# Fitting a nanobody to a Brassica S-protein homolog

The surface this nanobody covers on its target, an S-protein homolog from Brassica, is a patch of loops and neighbouring strand. Valine, proline and leucine side chains make it partly oily, with charged residues close by.

Target sequence: MNHLIIFMLVLAMCSCFKESSGCAPGTTPNTLRFKNQLGGAHVLNVHCSSNRGESKGSKPVLFNEIYSFPVEEKGQGRIVWKCELRDVKSRTRVMIWRAYRGASNVRCGEIREYIAELKGVSLMKNNKPAKEFFHWAKG

Starting nanobody: EVQLVESGGGLVQPGRSLTLSCAASGFTIRGILMGWYRQAPGKQRELVAAIHETSTGYADSVKGRFTISRDNAKNSIYLQMNSLRPEDTALYYCAAFDLPLYLDYWGQGTQVTVSS

Residues are numbered sequentially along each chain, not by an antibody scheme. At the start, the binder's CDR1 loop sets L33 against target V43 and P60. In CDR2, A50 meets target L62 and H52 meets target P60. In CDR3, F97 and L99 rest on target V88, while Y102 lies against target R86 and R91.

Every structure and binding outcome here comes from computation, not from experiment. Each round mutates the best design so far.

## Round 1: E53D

E53D shortens an acidic CDR2 residue that has no lasting contact with the target. The variant is predicted to bind about as tightly as the start and is not kept. D53 also stays clear of the target, which probably explains the indifference.

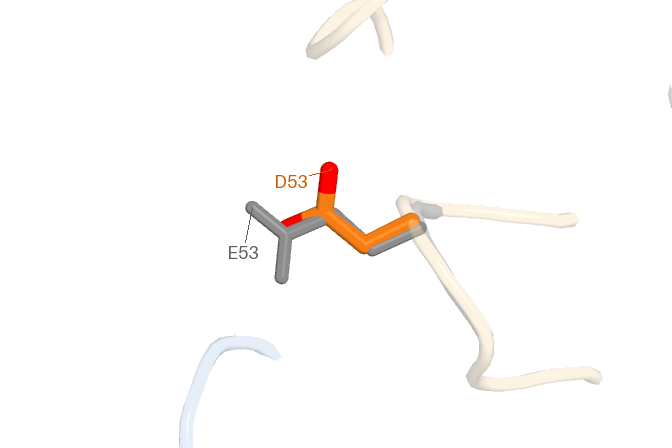
E53D, with the old side chain in gray and the new one in orange; target residues, blue in these close-ups, are too distant to appear here. In every panel, a dashed line is a polar contact in that particular model; the text counts only contacts that most of the models share.

## Round 2: H52F and S55K

H52F changes the ring lying on target P60, and S55K replaces a serine that grazes target L62. Predicted binding is essentially unchanged, so the starting design stays.

The binder shifts, and its Y102 leaves target R91. F52 still covers target P60, while K55 only brushes target L62, E65 and I66. One flat ring seems to stand in for another.

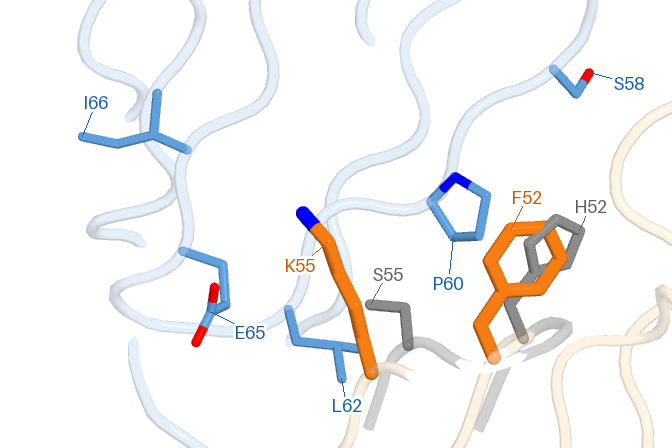
H52F and S55K beside target S58, P60, L62, E65 and I66.

## Round 3: P100H

P100H replaces a CDR3 proline that has no regular partner on the target. This makes no real difference to predicted binding, and the proline stays. The histidine finds no partner either, so it apparently adds nothing.

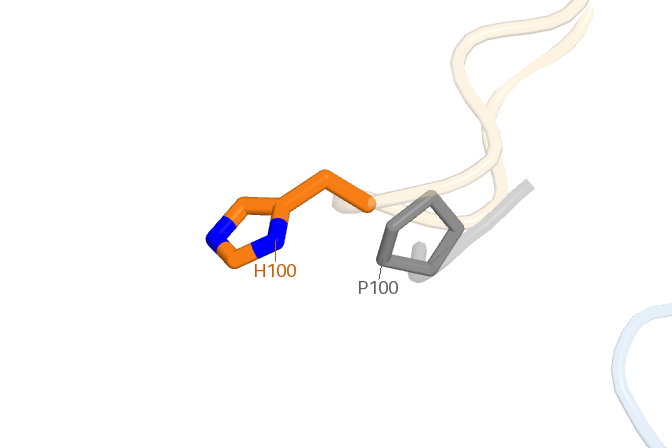
P100H, with no target residue near enough to draw.

## Round 4: L33Q

L33Q puts a polar amide in place of the leucine resting on target V43 and P60. The variant is predicted to bind more weakly and is dropped. It cannot be placed reliably on the target. A likely reason is that valine and proline side chains offer glutamine no hydrogen bonds to replace those it makes with water.

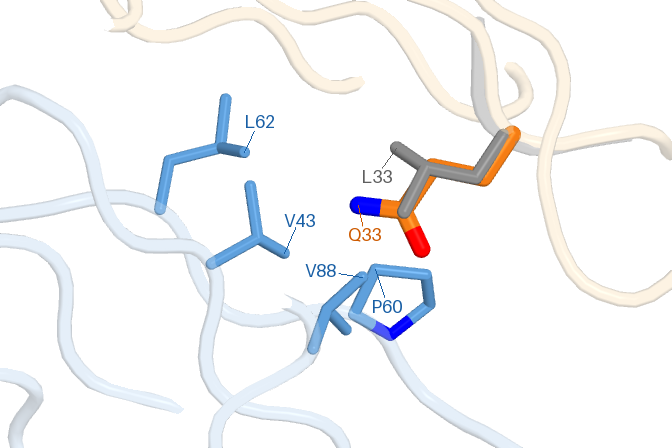
L33Q overlaid on the earlier pose, with target V43, P60, L62 and V88.

## Round 5: H52Y and Y102N

H52Y changes the ring on target P60, and Y102N removes the ring lying against target R86 and R91. Together they are predicted to bind far more tightly, and this becomes the best design so far.

Y52 stays on target P60, while N102 has no stable contact. The binder shifts and CDR3 finds new holds: F97 reaches target K89, P100 meets target S58, and D104 forms a salt bridge with target K89. That rearrangement plausibly supplies the gain, but neither mutation can take the credit alone.

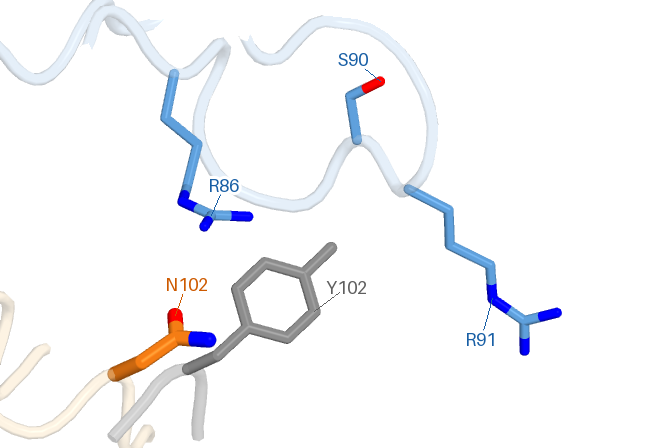
Y102N beside target R86, S90 and R91.

## Round 6: G57S

G57S adds a small side chain to a CDR2 glycine that only skims target G40 and L62. The result is predicted to bind more tightly, so G57S is carried forward with H52Y and Y102N.

S57 hydrogen-bonds to the backbone of target G40 and nestles against target L62. Serine seems small enough to fit here while still offering a polar group to the target's main chain.

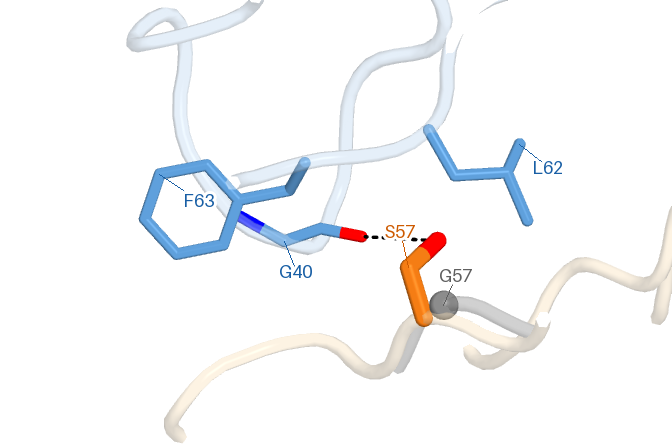
G57S beside target G40, L62 and F63.

## Round 7: Y52K and L99I

Y52K replaces the tyrosine now covering target P60 and L62. L99I reshapes a leucine that now sits on target N45 and P60. This pair is predicted to bind far more weakly and is discarded.

No dependable model of the complex emerges. Lysine would bring a charge onto an oily surface, and isoleucine branches closer to the backbone than leucine does. Either could spoil the fit.

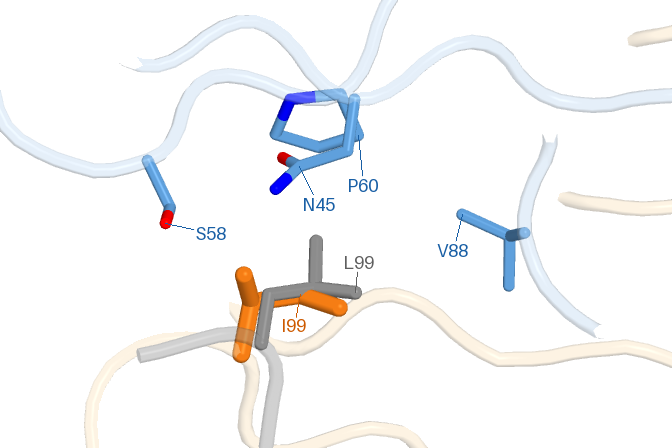
L99I overlaid on the earlier pose, with target N45, S58, P60 and V88.

## Round 8: Y52V and S57T

Y52V shrinks the side chain over target P60 and L62, while S57T adds a methyl group to the serine bonded to target G40. The prediction is for much weaker binding, and neither is kept.

The binder's position is left uncertain. Valine may cover too little of the surface that the ring occupied, or threonine may crowd a tight spot.

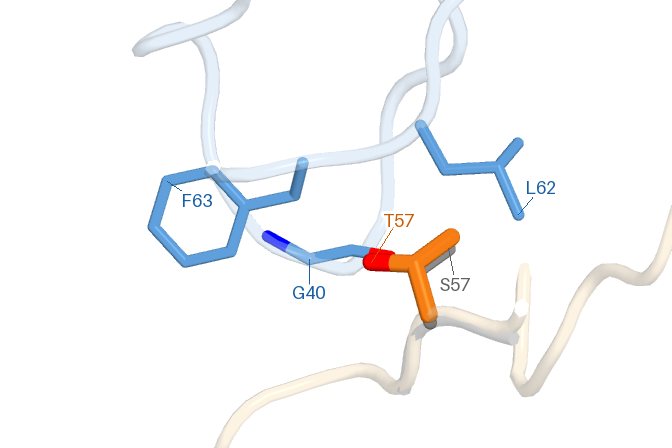
S57T overlaid on the earlier pose, with target G40, L62 and F63.

## Round 9: L99Q

L99Q makes the side chain on target N45 and P60 polar. With this change alone, the nanobody is predicted to bind far more weakly, so leucine stays. The new contacts cannot be read with confidence. Glutamine could in principle hydrogen-bond to asparagine, but the result suggests that leucine's nonpolar fit matters more.

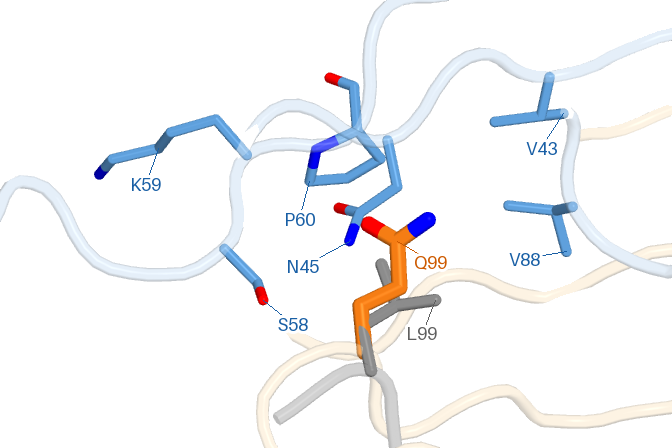
L99Q overlaid on the earlier pose, with target residues including N45, S58, P60 and V88.

## Round 10: A59T and N102E

A59T enlarges an alanine touching target A41, and N102E puts a negative charge on a residue with no settled partner. The variant is predicted to bind more weakly and is set aside.

T59 still touches target A41, but E102 lies near target E84, and binder S57 loses its hydrogen bond to target G40. Repulsion between the glutamates and the missing bond may both contribute.

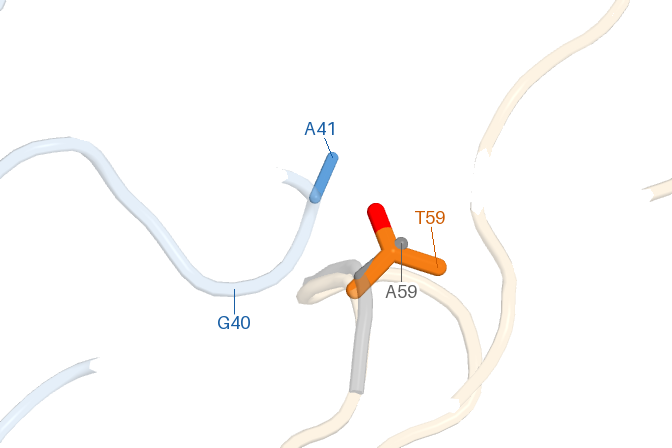
A59T beside target G40 and A41.

## Round 11: Y52V and Y58L

Y52V again takes the ring off target P60 and L62, this time with Y58L, at a binder tyrosine that lightly brushes target G40 and A41. Predicted binding is far weaker, and the pair is rejected.

The nanobody adopts a different pose, with V52 on target S58 and P60 and L58 just reaching target L62 and E65. Losing the two rings may leave CDR2 unable to hold its former seat.

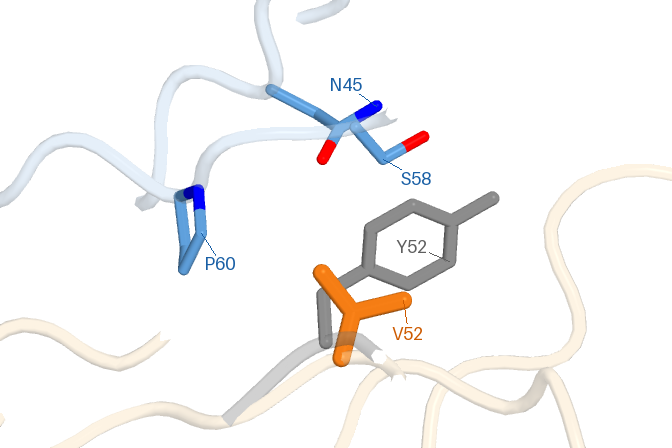
Y52V beside target N45, S58 and P60.

## Round 12: L99Y

L99Y swaps the leucine on target N45 and P60 for an aromatic ring. This design is predicted to bind much more weakly and goes no further. It has no trustworthy placement on the target. Taken with L99Q, the result hints that this spot selects for size and shape as well as oiliness.

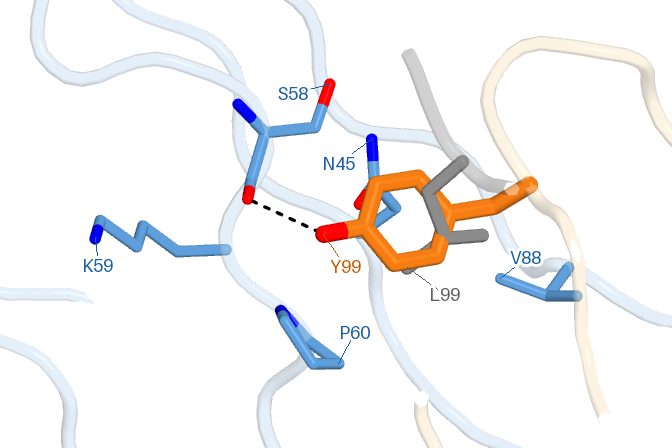
L99Y beside target N45, S58, K59, P60 and V88.

## Round 13: A50S and F97D

A50S adds a hydroxyl to an alanine now only grazing target V43 and L62. F97D puts an acid in place of the ring against target V88 and K89. The double mutant is predicted to bind far more weakly and is dropped.

Its pose is unresolved. Aspartate near a lysine might look attractive, but it cannot replace a broad nonpolar contact. That is a plausible cause, though A50S may share the blame.

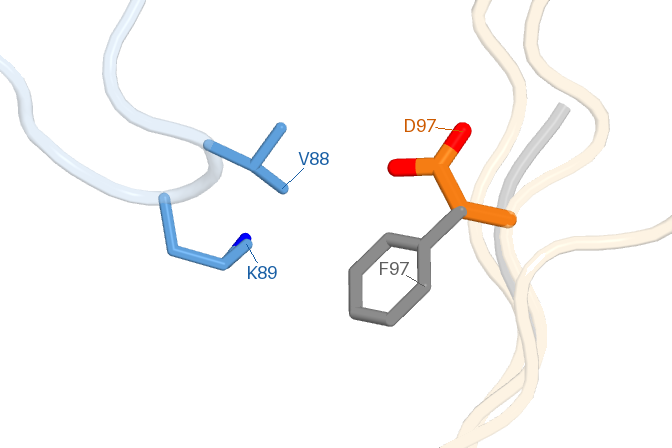
F97D overlaid on the earlier pose, with target V88 and K89.

## Round 14: S57Y

S57Y replaces the serine that bonds to target G40 and touches target L62. Much weaker binding is predicted, so serine remains. The model settles on no clear arrangement. Tyrosine keeps a hydroxyl but carries it at the end of a large ring, probably too far out to make the same bond.

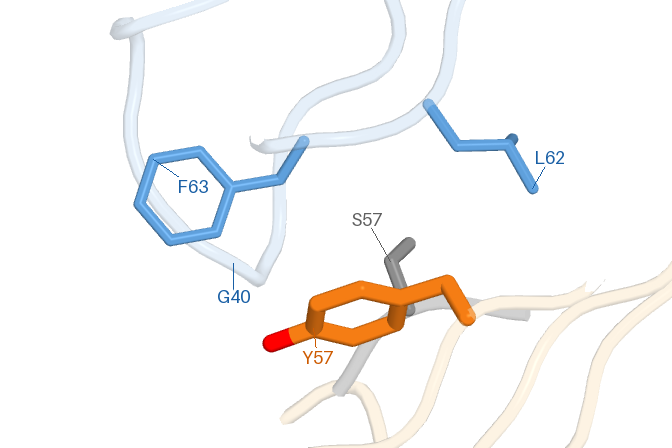
S57Y beside target G40, L62 and F63.

## Round 15: Y52W

Y52W gives a larger ring system to the position covering target P60 and L62. The variant is predicted to bind far more weakly and is not kept. W52 touches those same residues, so the contacts do not explain the loss. Its different shape or lack of a hydroxyl may matter.

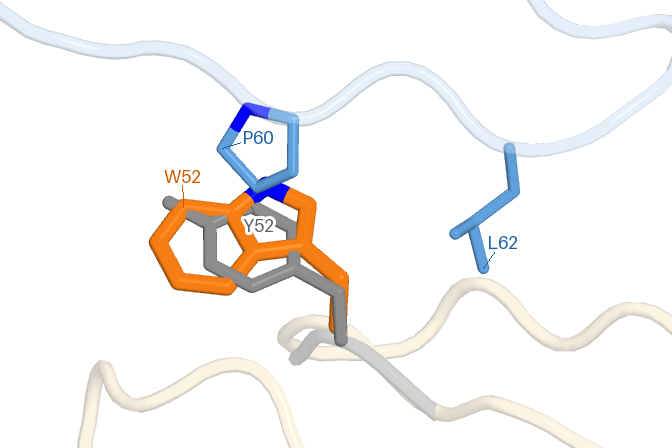
Y52W beside target P60 and L62.

## Round 16: S55H and T56I

S55H replaces a serine that now lies against target L62 and E65 and hydrogen-bonds to the latter. T56I changes its neighbour, which skims target L62. The pair is predicted to bind more weakly and is left behind.

H55 hardly reaches target E65, and I56 has no lasting contact. The binder shifts: its framework L47 moves from target A41 and H42 to L62, its A50 also settles on L62, and its Y37 meets target A41. Binder S57 loses its bond to target G40. The new packing apparently fails to repay the lost hydrogen bonds.

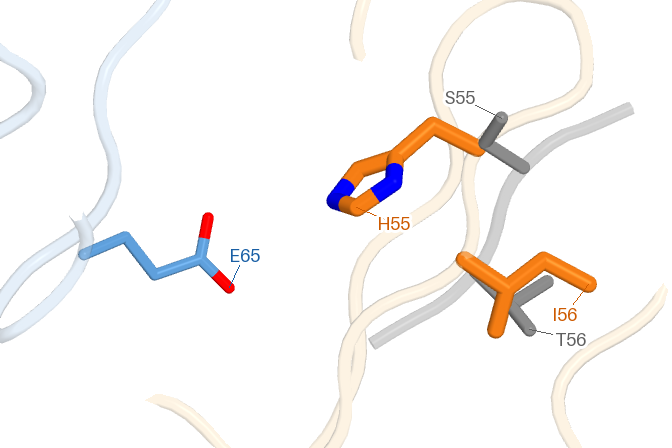
S55H and T56I with target E65.

## Round 17: S57N and N102S

S57N enlarges the serine on target G40 and L62, and N102S trims a residue with no consistent target contact. Binding is predicted to be far weaker, and both are discarded.

No reliable pose is available. S57N is the likelier culprit because it alters a bonded position, but this round does not separate the two.

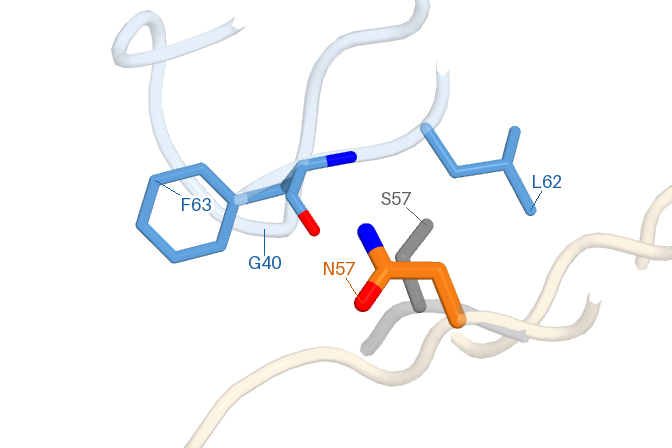
S57N beside target G40, L62 and F63.

## Round 18: Y52F

Y52F removes only the hydroxyl from the ring on target P60 and L62. The nanobody is predicted to bind far more weakly, so tyrosine stays.

F52 keeps target P60 but loses L62. Binder S57 no longer bonds to target G40, although binder L99 gains contact with target V88. No hydrogen bond from Y52 to the target is seen, so its hydroxyl may act indirectly, by helping to seat CDR2. That would also fit round 2, where phenylalanine, alongside S55K, does no better than histidine.

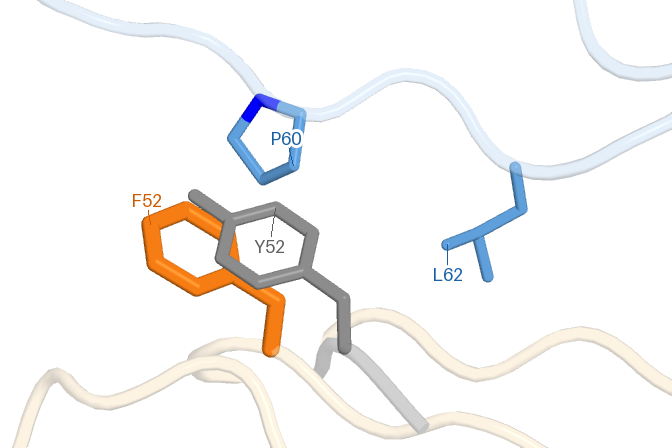
Y52F beside target P60 and L62.

## The best design overall

The best design is the one from round 6, carrying H52Y, G57S and Y102N. It is predicted to bind far more tightly than the start, and its interface is modelled with confidence.

Final sequence: EVQLVESGGGLVQPGRSLTLSCAASGFTIRGILMGWYRQAPGKQRELVAAIYETSTSYADSVKGRFTISRDNAKNSIYLQMNSLRPEDTALYYCAAFDLPLNLDYWGQGTQVTVSS

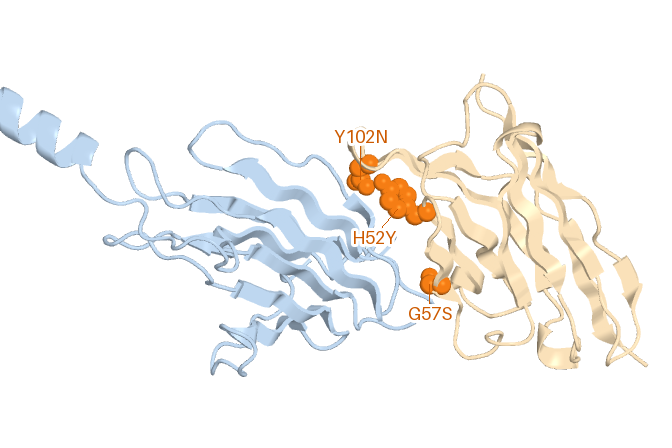
The final complex, with the target in pale blue, the binder in pale orange, and the side chains from H52Y, G57S and Y102N as orange spheres.

## What this target wants from a binder

The predictions favor nonpolar cover for target V43, P60, L62 and V88. On the binder, that means leucine at 33 and 99, tyrosine at 52 and probably phenylalanine at 97. Position 52 is especially selective, since even phenylalanine and tryptophan fall far short there.

Around this core, the favored design makes well-placed polar contacts. Binder S57 bonds to the backbone of target G40, binder S55 bonds to target E65, and binder D104 pairs with target K89, though D104 is never mutated. Binder L47 and A59 add packing around target A41, as does binder P100 at target S58.

The predictions argue against glutamine at binder positions 33 and 99, and against a bulky ring at 57 or 99. Paired mutations suggest, less firmly, avoiding a charged or small residue at 52, an acid at 97 or 102, and anything larger than serine at 57.